The binder covers a largely polar surface of its target, a bacterial DUF4406 domain-containing protein. The site comprises a helical face bearing glutamates, a serine, a histidine and an arginine, together with neighboring loops and the acidic C-terminal tail. The binder is a nanobody, numbered sequentially along its chain rather than by an antibody scheme. All structures and binding outcomes described here come from computation, not experiment.

Target sequence: MTTERTIYISLPISGRDPEEARQEADSVKHALSRQGYRPVSPFDICHGKHPQYADYICNDLRALADCDAIFMCQGWNASRGCRIEHKFAEEFGKRIIYQQAEE

Starting nanobody sequence: EVQLVESGGGLVQAGGFLRLSCELRGSSFSRSAMAWFRQAPGKEREFVAGMLKKAKYAEFVKGRFTISRDNAKSTVYLQMSSLKPEDTAIYFCARTLAFGRLSDEDLYNYWGRGTQVTVSS

The two are predicted to dock like this:
């Protein structure tokens, strides 16, 4: 019996072209959906009218808390936000899946 | 808006050659995994070749086709030689920013309209 598997996409965003980051998240989301996951992109999350950096982190962690798993995109180790999300996932027992490098 | 524009298809005799081109517009080309798939009438779409850094080829290619890319032109190419009638198909360019198995059709979320290749006896 297949159980619904929600997965939060942890993708480096800071210091990047926002449109490129969104497009990367969209590709990851597509691939995960085809694998039977229900993906949550950081670009799907509402941060209110005038978000500060803390609003982004807190809202992203709120979304991650509701997911079964986290998907760590390439480059996550160099991203403070992704490292925070990774640590959260470790401490709260989320299944952690790492994006494979090029085949 | 992300767009893939294929060109270079046409009619060619068996043993001939063609070069297909696919230009990516509206997104980062250098970070894109690019692939060619093909579909003959009544058949399922199948992987031909793909590339991010290294090229991968379907077994049926057997050295006859070469995939390459030109980052300055945001274009991926498929150089086809020793063409056979069974290579007749619509050839589709596909693109993803995700990492994974390049031969997996489900990896790619952007697709061109396709270009017809017809190989006559």
């Amino acid at each position: 019996m297949t159980t619904e598997r929600t997965i939060y996409i942890s993708l480096p965003i800071s210091g990047r072209d926002p449109e490129e980051a969104r497009q990367e998240a969209d590709s990851v989301k597509h691939a995960l959906s085809r694998q039977g996951y229900r993906p949550v992109s950081p670009f799907d999350i509402c941060h209110g009218k005038h978000p500060q950096y803390a609003d982004y982190i807190c809202n992203d962690l709120r979304a991650l808390a509701d997911c079964d798993a986290i998907f760590m995109c390439q480059g996550w180790n160099a991203s403070r936000g992704c490292r925070i999300e990774h640590k959260f996932a470790e401490e709260f027992g989320k299944r952690i899946i790492y994006q494979q490098a090029e085949e | 808006e992300v767009q893939l524009v294929e060109s270079g298809g046409g009619l060619v005799q068996a043993g001939g050659f063609l070069r297909l081109s696919c230009e990516l517009r509206g997104s980062s080309f250098s970070r894109s995994a690019m692939a060619w798939f093909r579909q003959a009438p009544g058949k399922e779409r199948e992987f031909v070749a793909g590339m991010l850094k290294k090229a991968k080829y379907a077994e049926f290619v057997k050295g006859r086709f070469t995939i390459s890319r030109d980052n300055a032109k945001s274009t991926v190419y498929l150089q086809m030689s020793s063409l056979k009638p069974e290579d007749t198909a619509i050839y589709f360019c596909a693109r993803t920013l995700a990492f994974g198995r390049l031969s997996d059709e489900d990896l790619y979320n952007y697709w061109g309209r396709g270009t017809q290749v017809t190989v006559s006896s």

Target residues are labeled as such throughout; all others belong to the nanobody. In the starting model, CDR1 meets target E20, Q23 and E24, and L52 in CDR2 rests against target E102. CDR3 follows the helix from target Q23 to R34 and also reaches target Q74 and Q99. Each candidate is built on and compared with the template, the best design up to that point.

Candidate 1 carries G26→A + D106→P. G26 in CDR1 grazes target Q23, while D106 in CDR3 makes a backbone hydrogen bond to target H30 and a salt bridge with target R34. Predicted binding is essentially unchanged, and the template stays. P106 keeps the backbone bond and packs against target R34 without the charge pair. At target Q23, A26 remains marginal, the hydrogen bond from S27 is lost, and V2 and R95 make new contacts, so gains may offset losses.

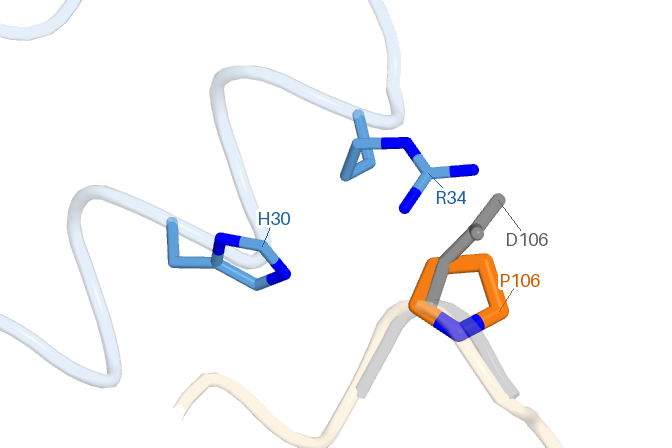
D106→P beside target H30 and R34, with the old side chain gray, the new one orange and target residues blue, as in all close-ups. Throughout, dashed lines are the polar contacts of just the one model drawn; some don't hold up in repeat predictions, and the text doesn't count them.

Candidate 2 combines A98→P + F99→P in CDR3, where A98 lies against target S27 and V28, and F99 against target Q74 and Q99. The pair is computed to be strongly unfavorable, with no reliable bound structure. Consecutive prolines may distort the loop, although their effects cannot be separated.

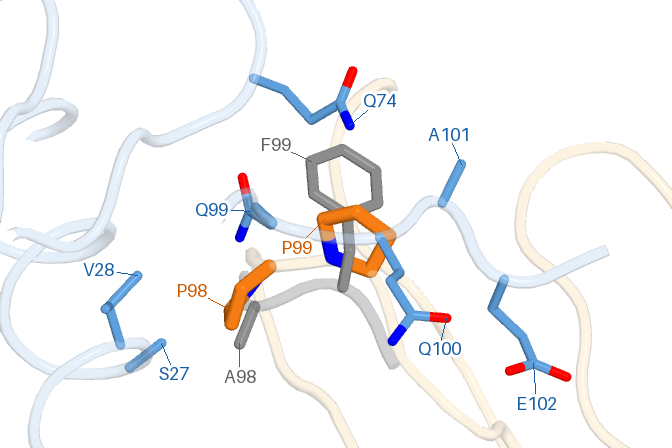
A98→P + F99→P with target S27, V28, Q74 and Q99.

Candidate 3 introduces T96→A at a CDR3 residue that only brushes target S27. Predicted binding is greatly reduced, and the nanobody cannot be placed with confidence. So light a contact does not explain the loss; the threonine may instead support the loop's shape.

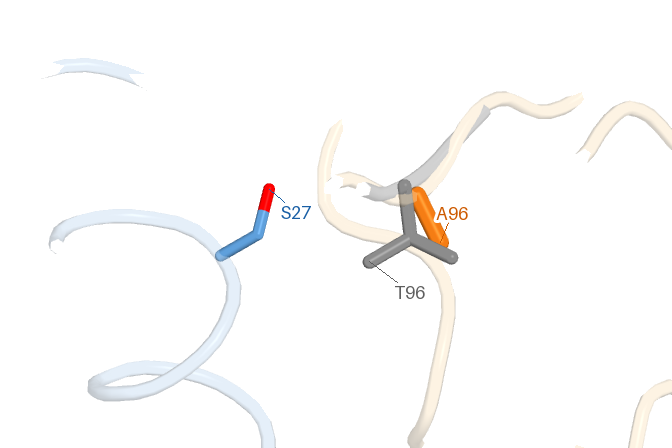
T96→A, overlaid on the template's pose, with target S27.

Candidate 4, D106→E, lengthens the acidic residue that pairs with target R34 and bonds through its backbone to target H30. It is predicted to bind much more weakly. E106 retains these interactions and F99 gains packing on target A101, so the contacts offer no explanation. Since proline is tolerated in candidate 1, a compact side chain may matter more here than charge.

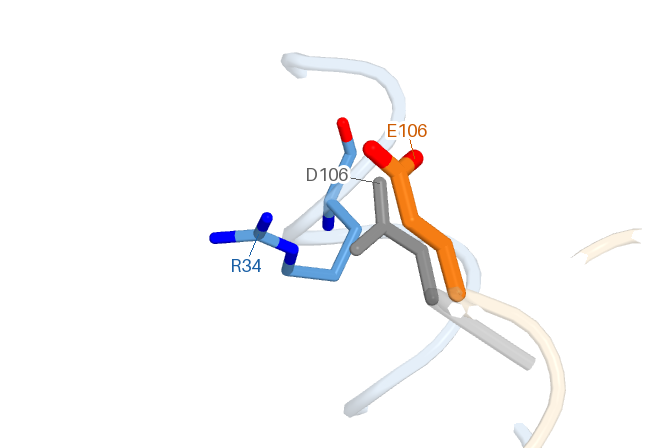
D106→E with target R34.

In candidate 5, N109→K replaces a CDR3 residue that hydrogen-bonds to target S27 and packs against target S27 and H30. The substitution is predicted to be highly deleterious and yields no dependable complex. A long, positively charged lysine probably fits poorly where a short polar group meets the helix.

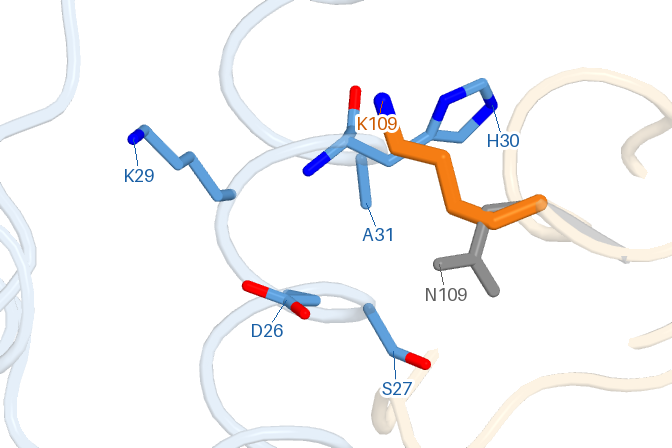
N109→K, overlaid on the template's pose, with target D26, S27, K29 and H30.

Candidate 6 makes the substitution F99→R, removing the ring that rests on target Q74 and Q99. Predicted binding is improved, and this candidate becomes the template. R99 packs against target Q99 alone. No salt bridge appears, but arginine may suit the polar surroundings and nearby acidic tail better than phenylalanine does.

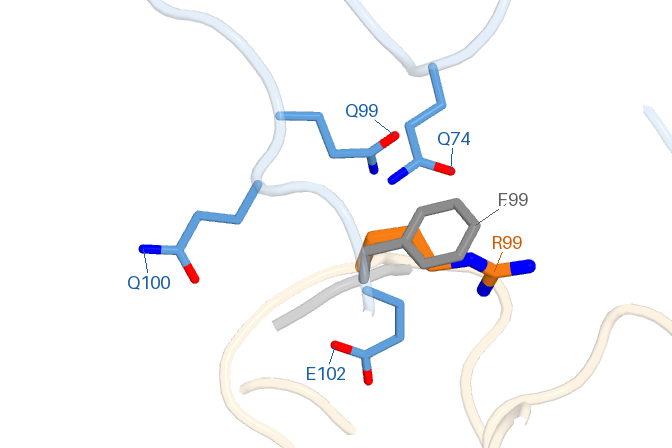
F99→R with target Q74, Q99, Q100 and E102.

Candidate 7 carries A98→Y, at the alanine nestled against target S27 and V28. The change is computed to be very unfavorable, and no convincing binding mode emerges. The space against the helix seems too shallow for an aromatic ring, and the failure of the proline pair is also compatible with a closely constrained position.

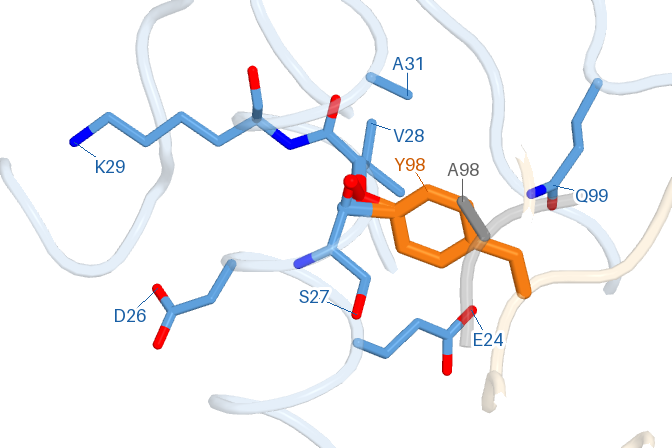
A98→Y with target E24, S27, V28 and A31.

In candidate 8, R101→K alters a CDR3 residue in faint contact with target Q100. It is predicted to be neutral and is not adopted. K101 has no persistent contact with the target, suggesting that the arginine's contact contributes little.

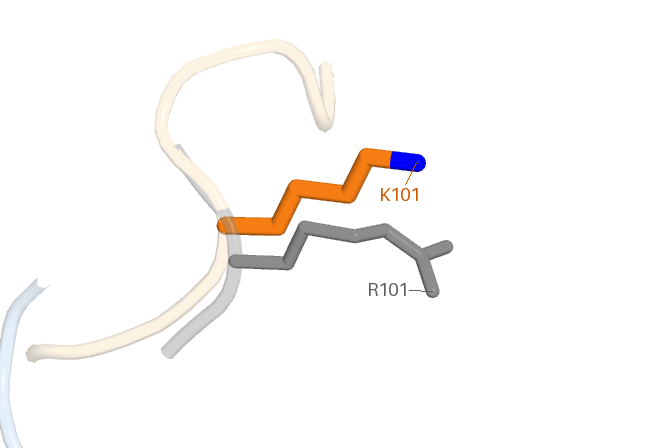
R101→K, with no target residue near enough to be drawn.

Candidate 9 introduces L97→P in CDR3. The leucine packs against target Q23 and E24, and its backbone hydrogen-bonds to target S27. Predicted binding is sharply reduced, with no trustworthy pose. Proline lacks leucine's reach and constrains the backbone, so it may disturb both kinds of contact.

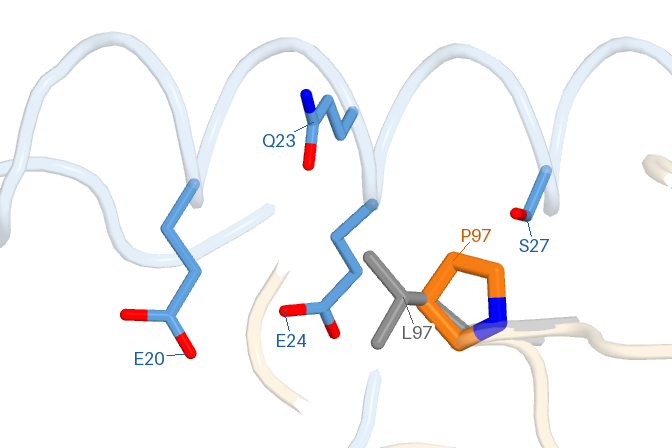
L97→P, overlaid on the template's pose, with target E20, Q23, E24 and S27.

Candidate 10, L97→V, puts a smaller hydrophobic residue in place of the same leucine on target Q23 and E24. It is predicted to bind far more weakly, and its position on the target is unresolved. Valine is shorter and branches next to the backbone, which may prevent it from covering those side chains.

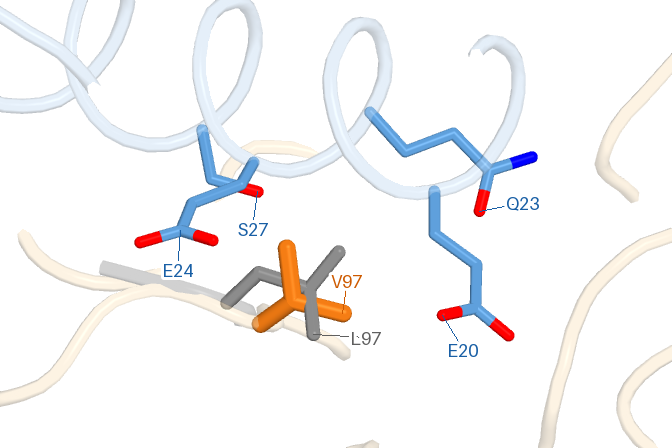
L97→V with target E20, Q23, E24 and S27.

Candidate 11 carries L107→Q, at a CDR3 leucine that lightly touches target H30 and A31. The substitution is predicted to be strongly deleterious, leaving no reliable complex. The direct contacts seem too slight to account for this, and the leucine may help hold CDR3 in shape through hydrophobic packing.

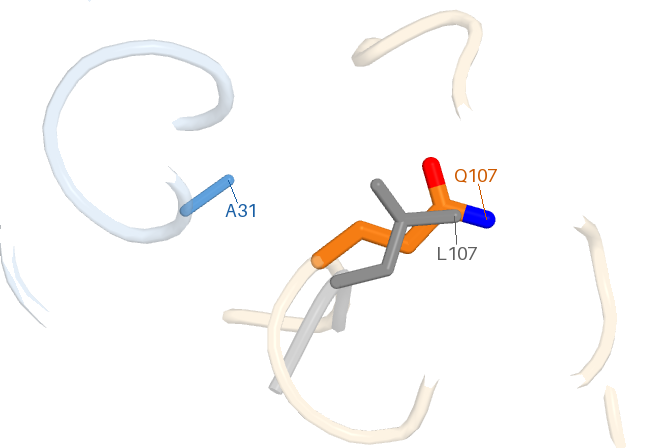
L107→Q with target A31.

In candidate 12, L97→I exchanges the leucine lying over target Q23 and E24 for its isomer. This is computed to be highly unfavorable, again without a well-defined pose. Size and hydrophobicity are preserved, so the results with isoleucine, valine and proline together suggest a need for leucine's particular shape.

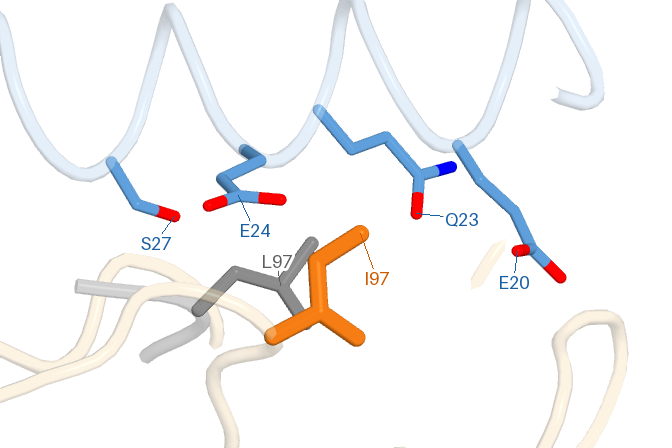
L97→I with target E20, Q23, E24 and S27.

Candidate 13 makes the substitution L102→F at a CDR3 position with no lasting target contact. Predicted binding is about the same, and the template is retained. F102 packs against target E103 and forms a backbone hydrogen bond to it, but contacts with a possibly mobile chain end need not add much.

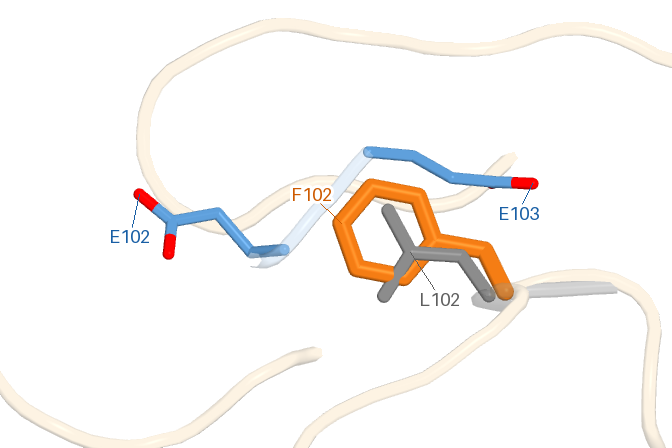
L102→F with target E102 and E103.

Candidate 14 combines R31→E + L97→S. R31 in CDR1 forms salt bridges with target E20 and E24 while lying near the like-charged target R16; L97 covers target Q23 and E24 and bonds through its backbone to target S27. Predicted binding is greatly reduced, and no pose is well supported. Glutamate would face acidic neighbors and serine would give up the leucine's packing, so either could be responsible.

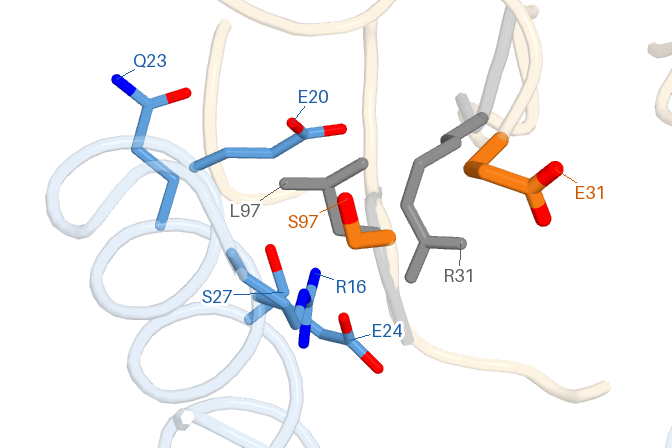
R31→E + L97→S with target R16, E20, Q23, E24 and S27.

Candidate 15 carries G26→R + L102→T. G26 grazes target Q23, and L102 has no stable partner on the target. The candidate is predicted to bind more tightly, and both substitutions enter the template. R26 still makes only slight contact with target Q23, whereas T102 hydrogen-bonds to target E103 through both backbone and side chain. The hydroxyl plausibly suits this acidic terminus, but the gain cannot be assigned to either substitution alone.

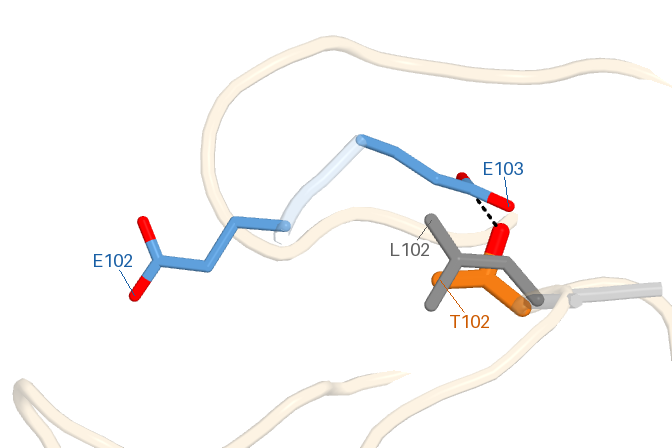
L102→T with target E102 and E103.

In candidate 16, K56→N replaces a CDR2 lysine at the edge of contact with target E103. The substitution is predicted to be neutral, so the lysine is kept. N56 touches target E103 just as lightly, implying little reliance on this charge in the current template.

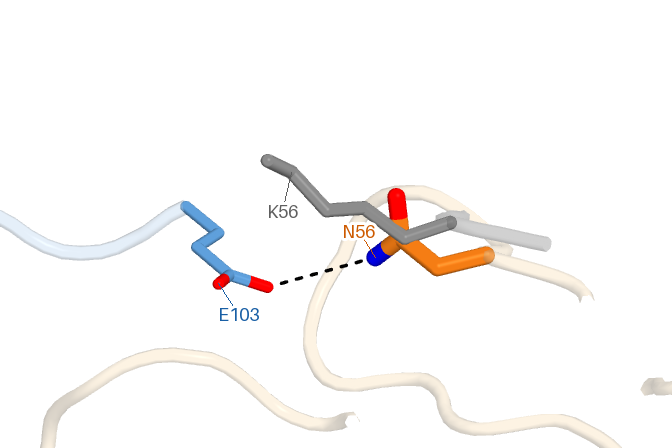
K56→N with target E103.

Candidate 17, T102→S, removes a methyl group from the threonine hydrogen-bonded to target E103. It is predicted to bind much more weakly. S102 keeps no consistent target contact despite its hydroxyl. The methyl group may orient the residue or supply some bulk, which leucine and phenylalanine also provide.

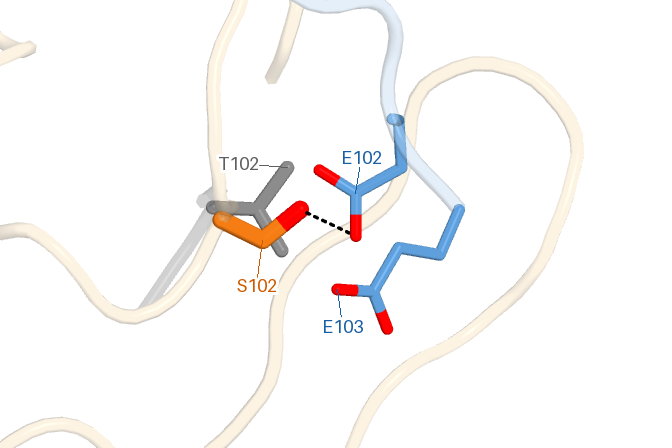
T102→S with target E102 and E103.

Candidate 18 introduces N109→D, at the asparagine that hydrogen-bonds to target S27 and packs against target S27 and H30. The substitution is predicted to be beneficial and is carried forward. D109 preserves these contacts and adds a hydrogen bond to the backbone of target S27. Together with the lysine result, this suggests that the site prefers a short, negatively charged side chain.

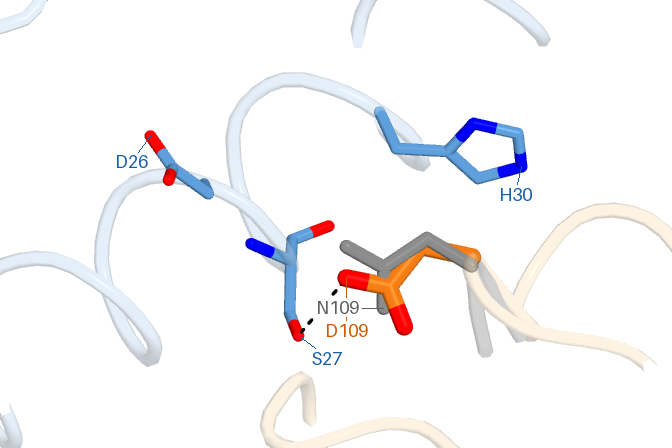
N109→D with target D26, S27 and H30.

Candidate 19 combines L97→P + L107→H. L97 engages target Q23, E24 and S27, while L107 skims target H30 and A31. The combination is computed to be very unfavorable, gives no credible pose and is discarded. Proline at 97 is already damaging alone, so the effect of histidine at 107 remains unknown.

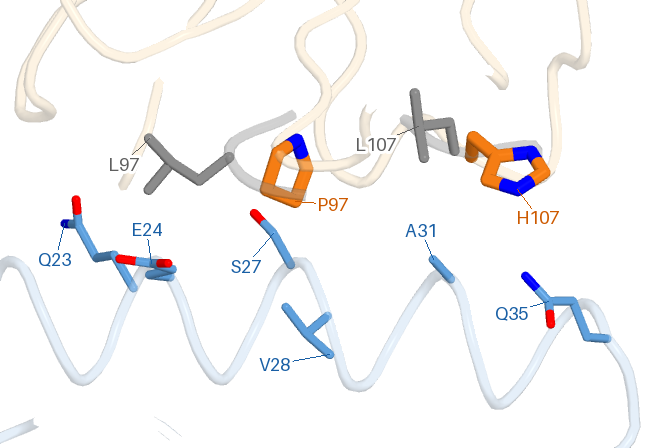
L97→P + L107→H, overlaid on the template's pose, with target Q23, E24, S27, H30-adjacent A31 and Q35.

The best design overall is candidate 18, which carries G26→R + F99→R + L102→T + N109→D. It is predicted to bind much more tightly than the starting nanobody, and its interface is modelled with confidence.

Final nanobody sequence: EVQLVESGGGLVQAGGFLRLSCELRRSSFSRSAMAWFRQAPGKEREFVAGMLKKAKYAEFVKGRFTISRDNAKSTVYLQMSSLKPEDTAIYFCARTLARGRTSDEDLYDYWGRGTQVTVSS

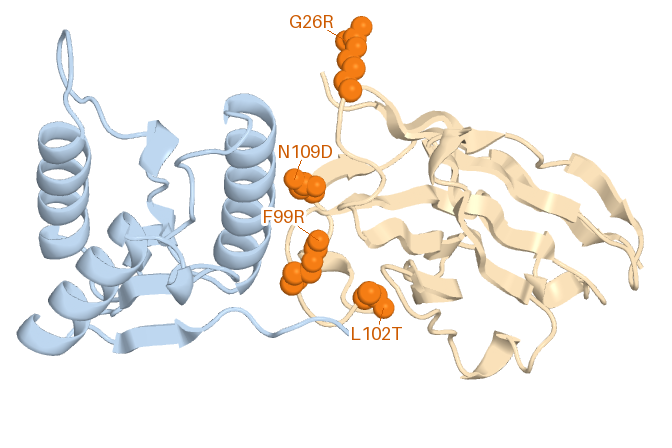
The final complex, with the target pale blue, the nanobody pale orange and side chains that differ from the start as orange spheres.

In this model, R26 makes a backbone hydrogen bond to target Q23 and K56 forms a salt bridge with target E103. The bonds from T102 to target E103 are not evident, so contacts with the tail appear less certain than those with the helix.

The predictions favor a binder whose CDR3 closely fits the helix around target S27: leucine at 97 over target Q23 and E24, a small alanine at 98 against target S27 and V28, and aspartate at 109 against target S27 and H30. Position 106, beside target R34, appears to need a compact residue, though not necessarily a charged one. T96 and L107 are best retained despite their slight contacts. Around this core, the predictions favor arginine at 99 and threonine at 102, the latter adopted together with arginine at 26. R31 complements target E20 and E24, although its contribution is not isolated, and positions 56 and 101 tolerate the substitutions tried. The predictions argue against any tested replacement of L97, a bulky ring at 98, paired prolines at 98 and 99, serine at 102, glutamate at 106 and lysine at 109. On this surface, exact side-chain shape appears to matter as much as chemical class.